User: A lysine on the target's C-terminal helix sits between acidic and hydrophobic side chains of a nanobody. The target is Legionella cytochrome c5, possibly one domain of it. What surrounds that lysine?

Target: MRFLSRLLLLLLSTTLWAASHHPQDFLKEVRGRSDEGRQIVNHYCANCHATKPLIELGAPKIGQASDWEPRLKAGLELLFQQADTGINAMPARGGCFECSDEQLKLAILALLPEKVIIDQKLIKKFLEKTNS

Starting nanobody: QVQLVESGGGLVRPGGSLRLSCAASGSISGLFLMGWYRQAPGKQRELVARILTDGDADYADSVKGRFTISRDNAKNAVYLQMNSLKPEDTAVYYCNAFRLSGYIASYWGQGTQVTVSS

Computed backbone of the complex, before any changes:
């Protein structure tokens, strides 16, 4: 029992350690996928933003229009600035400091309702300062 | 996946012209925003021009009146006509496209060198 518990804890530590040491590998792997933004959300954001989040802080949920509509009234650029710098309990950039600004914007778009992301002129304006 | 292939770069004298082309291939349904960025040595990549499928285009202030972006939707291609070229236009020019297919995704070409020099 004690040896098995210690061995299990050591195995969990090594797997967590390996995952935490290679964030650039994850971002390189998802780069260019059609779902790149959603993969970033799943990796960095879903603990708070999923429909059934692991951390219940009242964060707006993926794709839920009623959650996002009040936050969108000030525009997508303010939403990006809040994600970039952090707001309330949300850490800056959702903890993805190695993400580019484009990758952070793709992740934000993957959180938003479909009605928003199909508005091409709105999205063009949001992506105006993409620097990759 | 979408592949973007640039062509038309090269060496040109000040005041000259070049025409860049970018062809998209692969899973190209849903491409809605295409354009050009450039990066000079030691500088950040910057927008040059971009265009929606309906022809609505934006330009950087530094290229307005000299550069024209256009798009051929039937060929899935975007073009940049660069006139009155200056040494300051020397950079690697990258094609960029955004695709909507459930999610918004971004794709980049490998770049084509433009050098404006005597």
């Amino acid at each position: 029992m004690r040896f098995l518990s210690r061995l299990l804890l050591l195995l969990l530590s090594t797997t967590l350690w390996a995952a935490s040491h290679h964030p650039q590998d994850f971002l390189k792997e998802v780069r260019g996928r059609s779902d790149e933004g959603r993969q970033i959300v799943n990796h960095y954001c879903a603990n708070c933003h999923a429909t059934k989040p692991l951390i219940e802080l009242g964060a707006p949920k993926i794709g839920q229009a009623s959650d996002w509509e009040p936050r969108l009234k000030a525009g997508l650029e303010l939403l990006f600035q809040q994600a970039d710098t952090g707001i309330n309990a949300m850490p800056a950039r959702g903890g993805c400091f190695e993400c580019s600004d484009e990758q952070l914007k793709l992740a934000i778009l993957a959180l938003l309702p479909e009605k928003v992301i199909i508005d091409q002129k709105l999205i063009k304006k949001f992506l105006e300062k993409t620097n990759s | 996946q979408v592949q973007l292939v640039e062509s038309g770069g090269g060496l040109v004298r000040p005041g000259g012209s070049l025409r860049l082309s970018c062809a998209a291939s692969g899973s190209i349904s849903g491409l809605f925003l295409m354009g050009w960025y450039r990066q000079a040595p030691g500088k950040q990549r910057e927008l040059v021009a971009r265009i929606l499928t309906d022809g609505d285009a934006d330009y950087a202030d530094s290229v307005k009146g000299r550069f024209t972006i256009s798009r051929d939707n039937a060929k899935n291609a975007v073009y940049l006509q660069m006139n009155s070229l200056k040494p300051e236009d020397t950079a690697v020019y990258y094609c960029n496209a955004f695709r909507l297919s459930g999610y918004i995704a971004s794709y980049w070409g490998q770049g084509t060198q433009v050098t404006v020099s005597s």

Expert: That is target K124, with K121 and K125 nearby. The site also offers hydrophobic I117, I118, I123 and L127, acidic E102 and E128, and a loop around S34. Numbering runs sequentially along each chain, without an antibody scheme. All structures and binding effects here are computed and would need experiments to confirm them.

User: What happens to binding when the binder carries D56N+S106N?

Expert: Predicted binding deteriorates sharply. In the parent sequence, the best design so far, CDR2 residue D56 forms salt bridges with target K121 and K124, while S106 in CDR3 hydrogen-bonds to target E102. Asparagine removes the charge at 56 and adds bulk at 106. No reliable pose emerges, and either edit could be responsible.

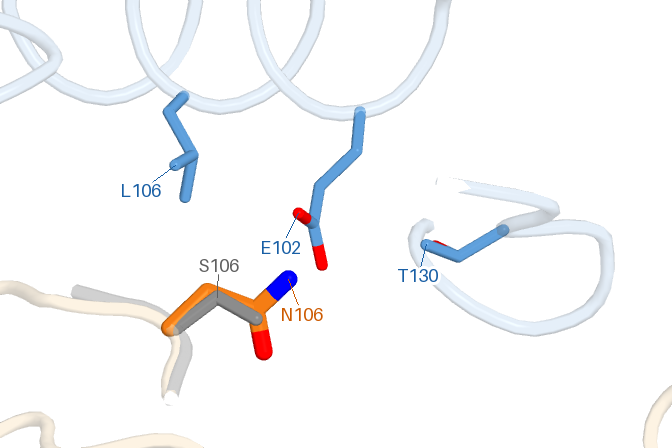
S106N overlaid on the parent's pose near target E102 and L106, with the old side chain gray, the new one orange and target residues blue. In every panel, a dashed line is a polar contact in that particular model; the text goes by what most predictions agree on, which may be fewer bonds.

User: Does A105L disrupt the binder's association with the target?

Expert: Yes, modelled association weakens. A105 in CDR3 rests against target S34, whereas leucine only grazes S34 and R38. The binder shifts, gaining a salt bridge from its R45 to target E102 but losing the hydrogen bonds from Y103 to target R38 and from S106 to E102. Leucine is probably too large here.

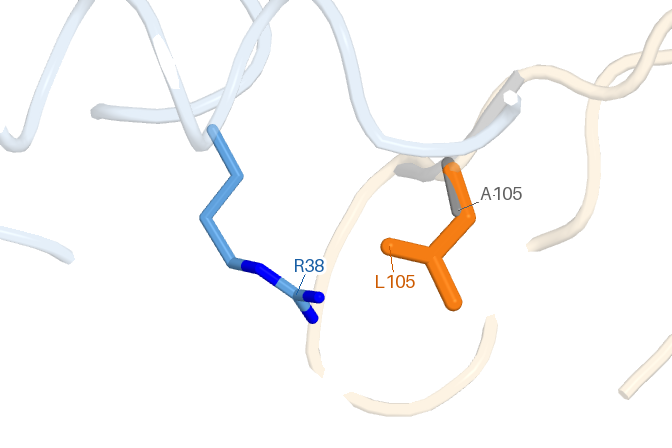
A105L near target R38, with the old binder overlaid on the new pose.

User: What's the binding outcome of D56L?

Expert: A large predicted reduction, with no trustworthy pose. Leucine cannot replace aspartate's salt bridges to target K121 and K124. This edit stands alone, suggesting that the negative charge matters, which also fits the variant containing D56N.

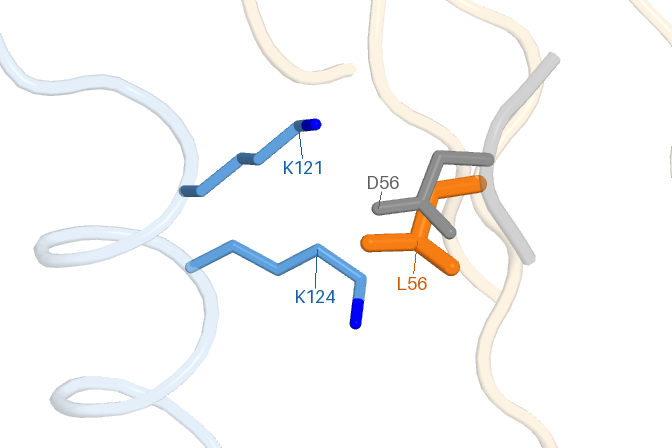
D56L beside target K121 and K124.

User: What would you expect from R50K?

Expert: Expect stronger binding, probably. R50 in CDR2 hydrogen-bonds to the backbone of target K124 and L127 and leans on K124 and E128. Lysine keeps the L127 bond and E128 contact but leaves K124. Binder L47 now meets E128, although binder D58 also comes close to that like charge. The slimmer side chain may let its neighbours settle better. R50K joins the parent sequence.

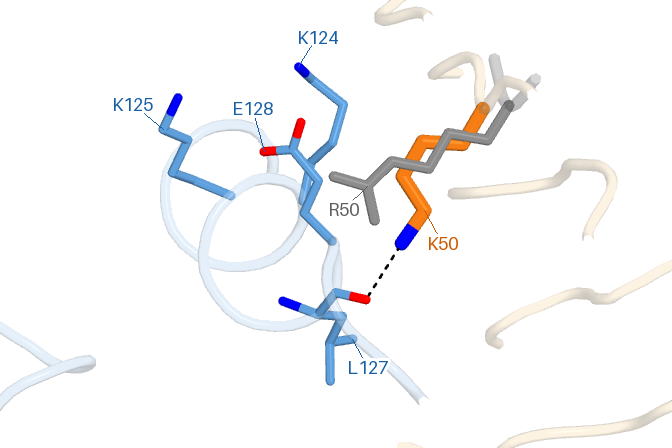
R50K among target K124, K125, L127 and E128.

User: Does the D56S+I104N variant bind less or more avidly than the new parent sequence?

Expert: Far less avidly, by prediction, and its placement is uncertain. Serine gives up the salt bridge from D56 to target K124. Asparagine puts a polar amide where I104 in CDR3 nestles against target L109, I117 and I123. Both changes look costly, but their effects cannot be separated.

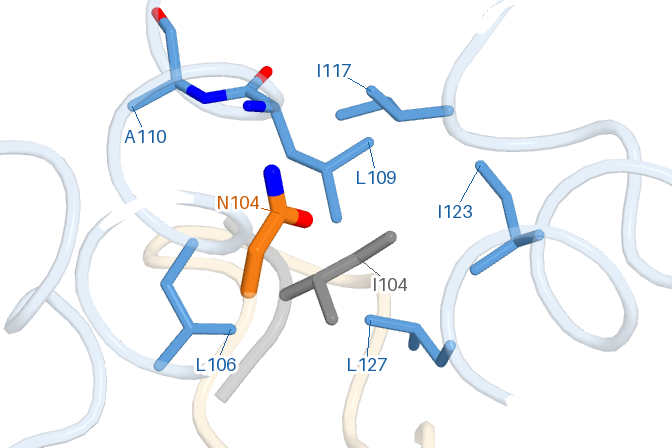
I104N overlaid on the parent's pose near target L109, I117 and I123.

User: Any binding penalty from L52K+S106E?

Expert: Yes, a heavy computed penalty, without a dependable pose. L52 in CDR2 lies along target Q120, K121 and K124, and S106 hydrogen-bonds to target E102. Each replacement brings a charge toward its own kind, so repulsion at either place is plausible.

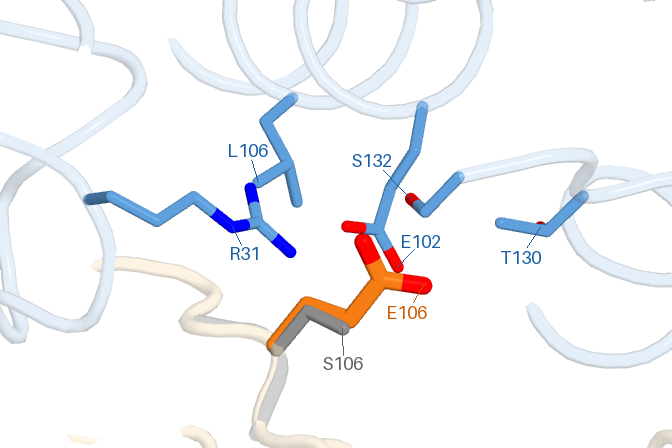
S106E overlaid on the parent's pose near target R31, E102 and L106.

User: How does binding change with F32L+L100I?

Expert: It probably deteriorates greatly, as no convincing complex forms. F32 in CDR1 covers target Q120 and I123, and L100 in CDR3 touches target I117 and I118. Both replacements stay hydrophobic, so shape may matter at one or both positions.

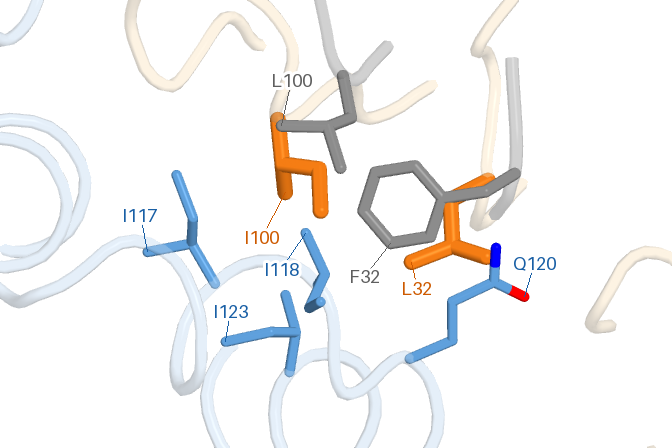
F32L+L100I overlaid on the parent's pose near target I117, I118, Q120 and I123.

User: Does F98H disrupt association?

Expert: Yes, predicted association is weaker. Histidine at this CDR3 position touches target L127 just as phenylalanine does, but binder S106 loses its packing against target E102. A smaller, more polar ring may suit the leucine less well, though the contacts explain little.

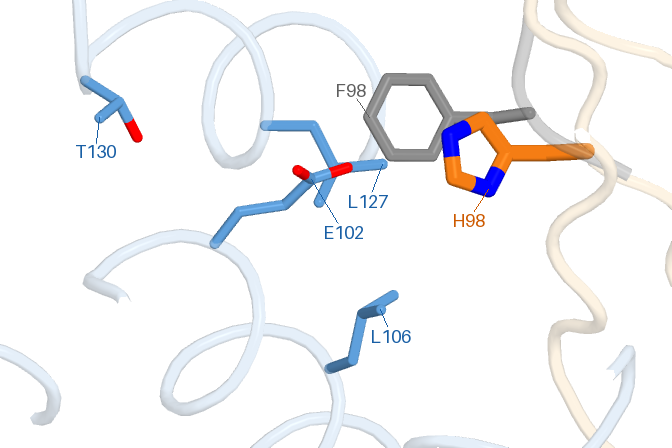
F98H near target E102, L106 and L127.

User: What's the outcome of F32T?

Expert: A steep reduction in modelled binding, leaving the pose unresolved. Threonine is too short to offer target Q120 and I123 the broad face of phenylalanine. That suggests the ring matters, consistent with the variant containing F32L.

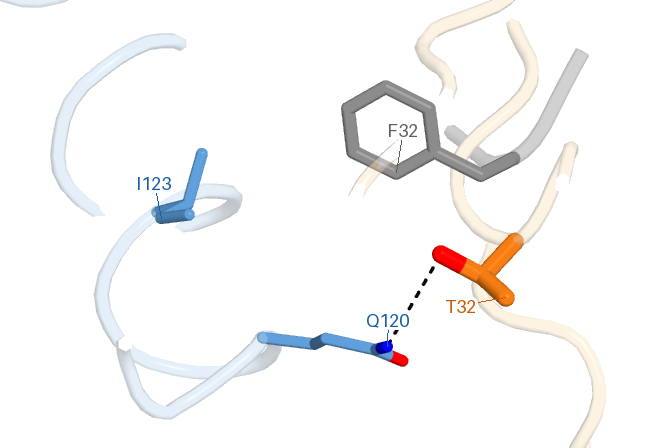
F32T beside target Q120 and I123.

User: What would you expect with L100W+Y107F?

Expert: Expect much weaker binding, likely, with no settled pose. Tryptophan is far bulkier than the leucine lying against target I117 and I118. Y107 in CDR3 only brushes target G32, R33 and S34, and phenylalanine removes its hydroxyl. Crowding at 100 is possible but untested on its own.

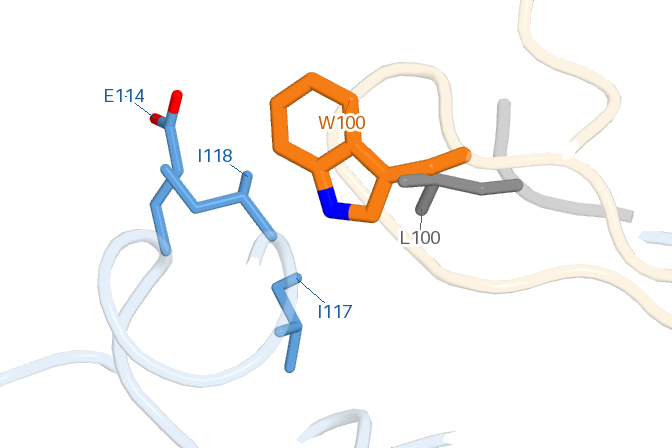
L100W near target E114, I117 and I118.

User: Is L100S+G102Y a less or more avid binder than the parent sequence?

Expert: Much less avid, in a prediction that cannot place it reliably. Serine withdraws hydrophobic surface from target I117 and I118. Binder G102 just skims I117, and tyrosine there adds bulk while restricting the CDR3 backbone. Either could explain the loss.

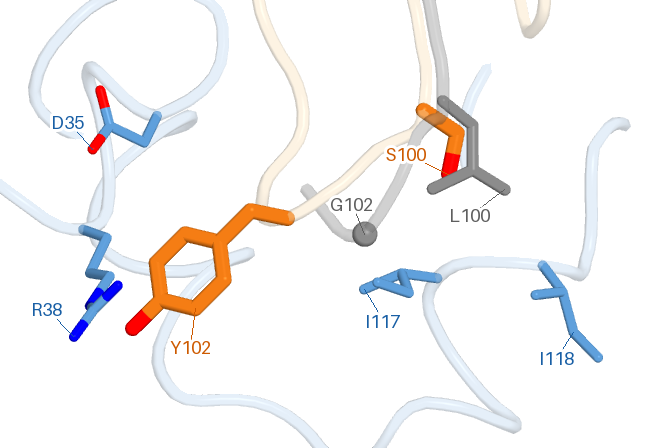
L100S+G102Y overlaid on the parent's pose near target D35, R38, I117 and I118.

User: Any penalty from D54Y+Y107W?

Expert: Yes, a large predicted one, with no credible docking position. D54 in CDR2 now has only glancing contact with target K121, as Y107 has with the target loop around S34. Such light contacts explain little. Lost charge near K121 or larger rings may be responsible.

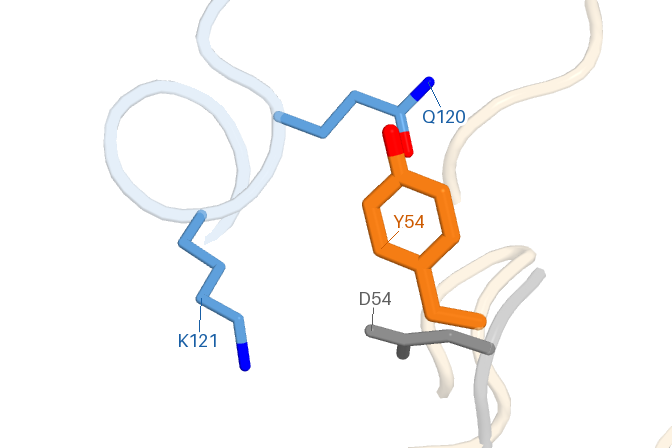
D54Y overlaid on the parent's pose near target Q120 and K121.

User: What happens to binding with L33I?

Expert: It probably falls steeply, and the pose becomes uncertain. L33 in CDR1 lies against target K124. Isoleucine is the same size but branches next to the backbone, which may spoil that fit or the loop's shape.

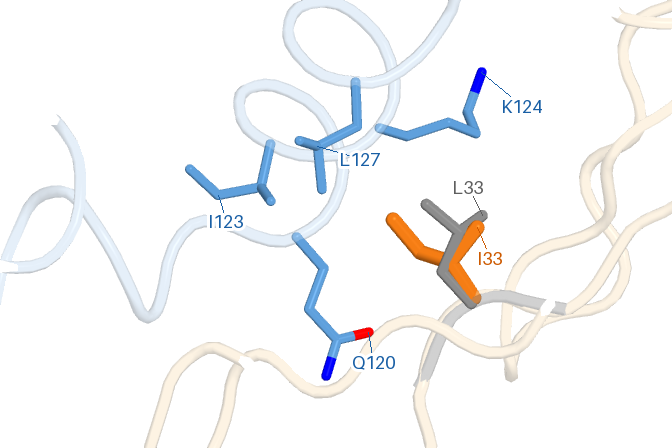
L33I near target I123, K124 and L127.

User: Does L52W disrupt association?

Expert: Yes, severely in the model, which finds no reliable arrangement. Leucine fits along target Q120, K121 and K124. Tryptophan preserves hydrophobic character but probably needs more room than this helix face allows.

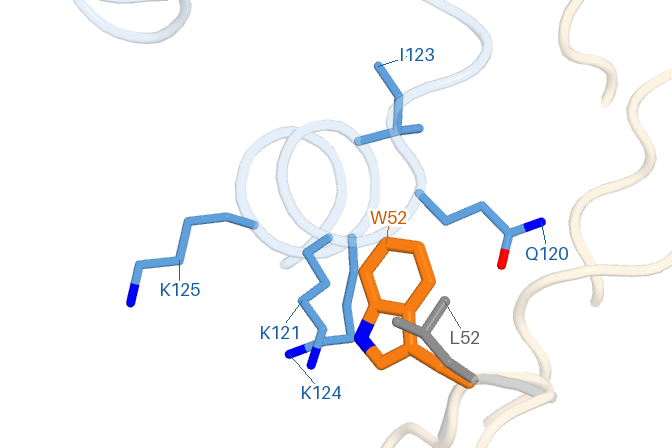
L52W beside target Q120, K121 and K124.

User: What's the binding outcome of L33P?

Expert: A major predicted reduction, with no well-defined complex. Proline lacks leucine's reach toward target K124 and constrains the backbone. Together with L33I, this suggests a need for leucine's particular shape.

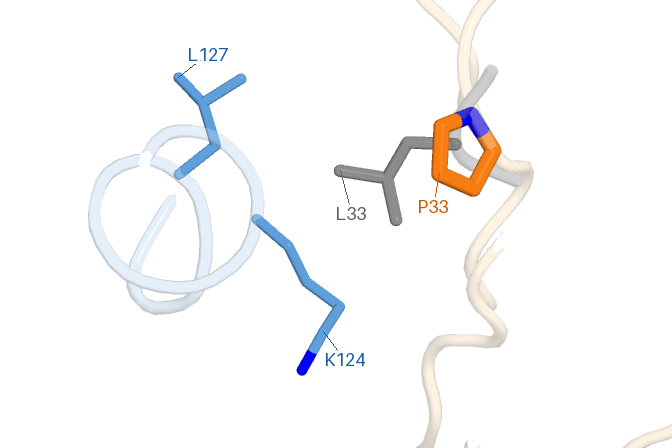
L33P near target K124 and L127.

User: What would you expect from F98H+A105S?

Expert: Expect stronger binding, probably. H98 keeps the contact with target L127, and S105 the contact with target S34. Elsewhere, binder Y37 gains contact with target E128, and binder D58 forms a salt bridge with target K125. Since F98H alone does worse, A105S appears helpful alongside histidine, although it is untested alone. Serine stays small, unlike leucine, and may suit the polar loop. Both edits are carried forward.

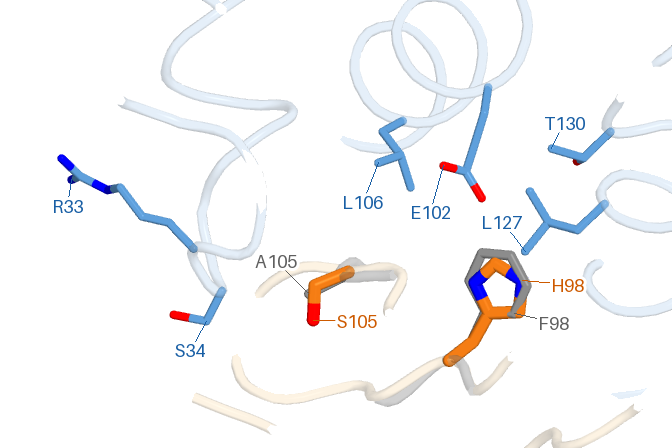
F98H+A105S near target S34, E102, L106 and L127.

User: Which design is best overall?

Expert: The one carrying R50K+F98H+A105S. It has a confidently modelled interface and is predicted to bind far better than the start.

Final nanobody: QVQLVESGGGLVRPGGSLRLSCAASGSISGLFLMGWYRQAPGKQRELVAKILTDGDADYADSVKGRFTISRDNAKNAVYLQMNSLKPEDTAVYYCNAHRLSGYISSYWGQGTQVTVSS

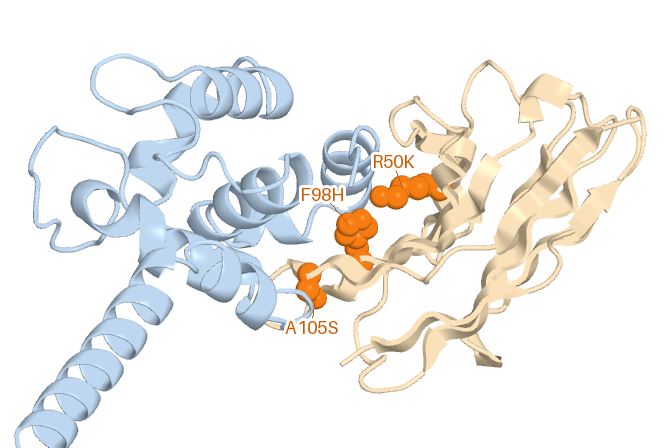
The final complex, with the target pale blue, the binder pale orange and side chains differing from the start as orange spheres.

User: What does this target want from a binder?

Expert: The predictions favor acidic and closely fitting hydrophobic side chains along its lysine-rich helix. Binder D56 pairs with target K124, and D58 with K124 and K125. Single edits support keeping D56, aromatic F32 over target Q120 and I123, and leucines at 33 and 52 against K124.

In CDR3, L100 and I104 cover the hydrophobic patch around target I117, Y103 hydrogen-bonds to target R38, and S106 joins framework W108 in bonding to target E102. Support for these comes from contacts or paired edits, so it is less direct. Lysine is favored over arginine at 50, and histidine at 98 only in company with small, polar S105.

The predictions argue against removing the charge at 56, adding much bulk at 52 or 105, shrinking F32, reshaping L33 and, more tentatively, placing like charges opposite the target's lysines or E102.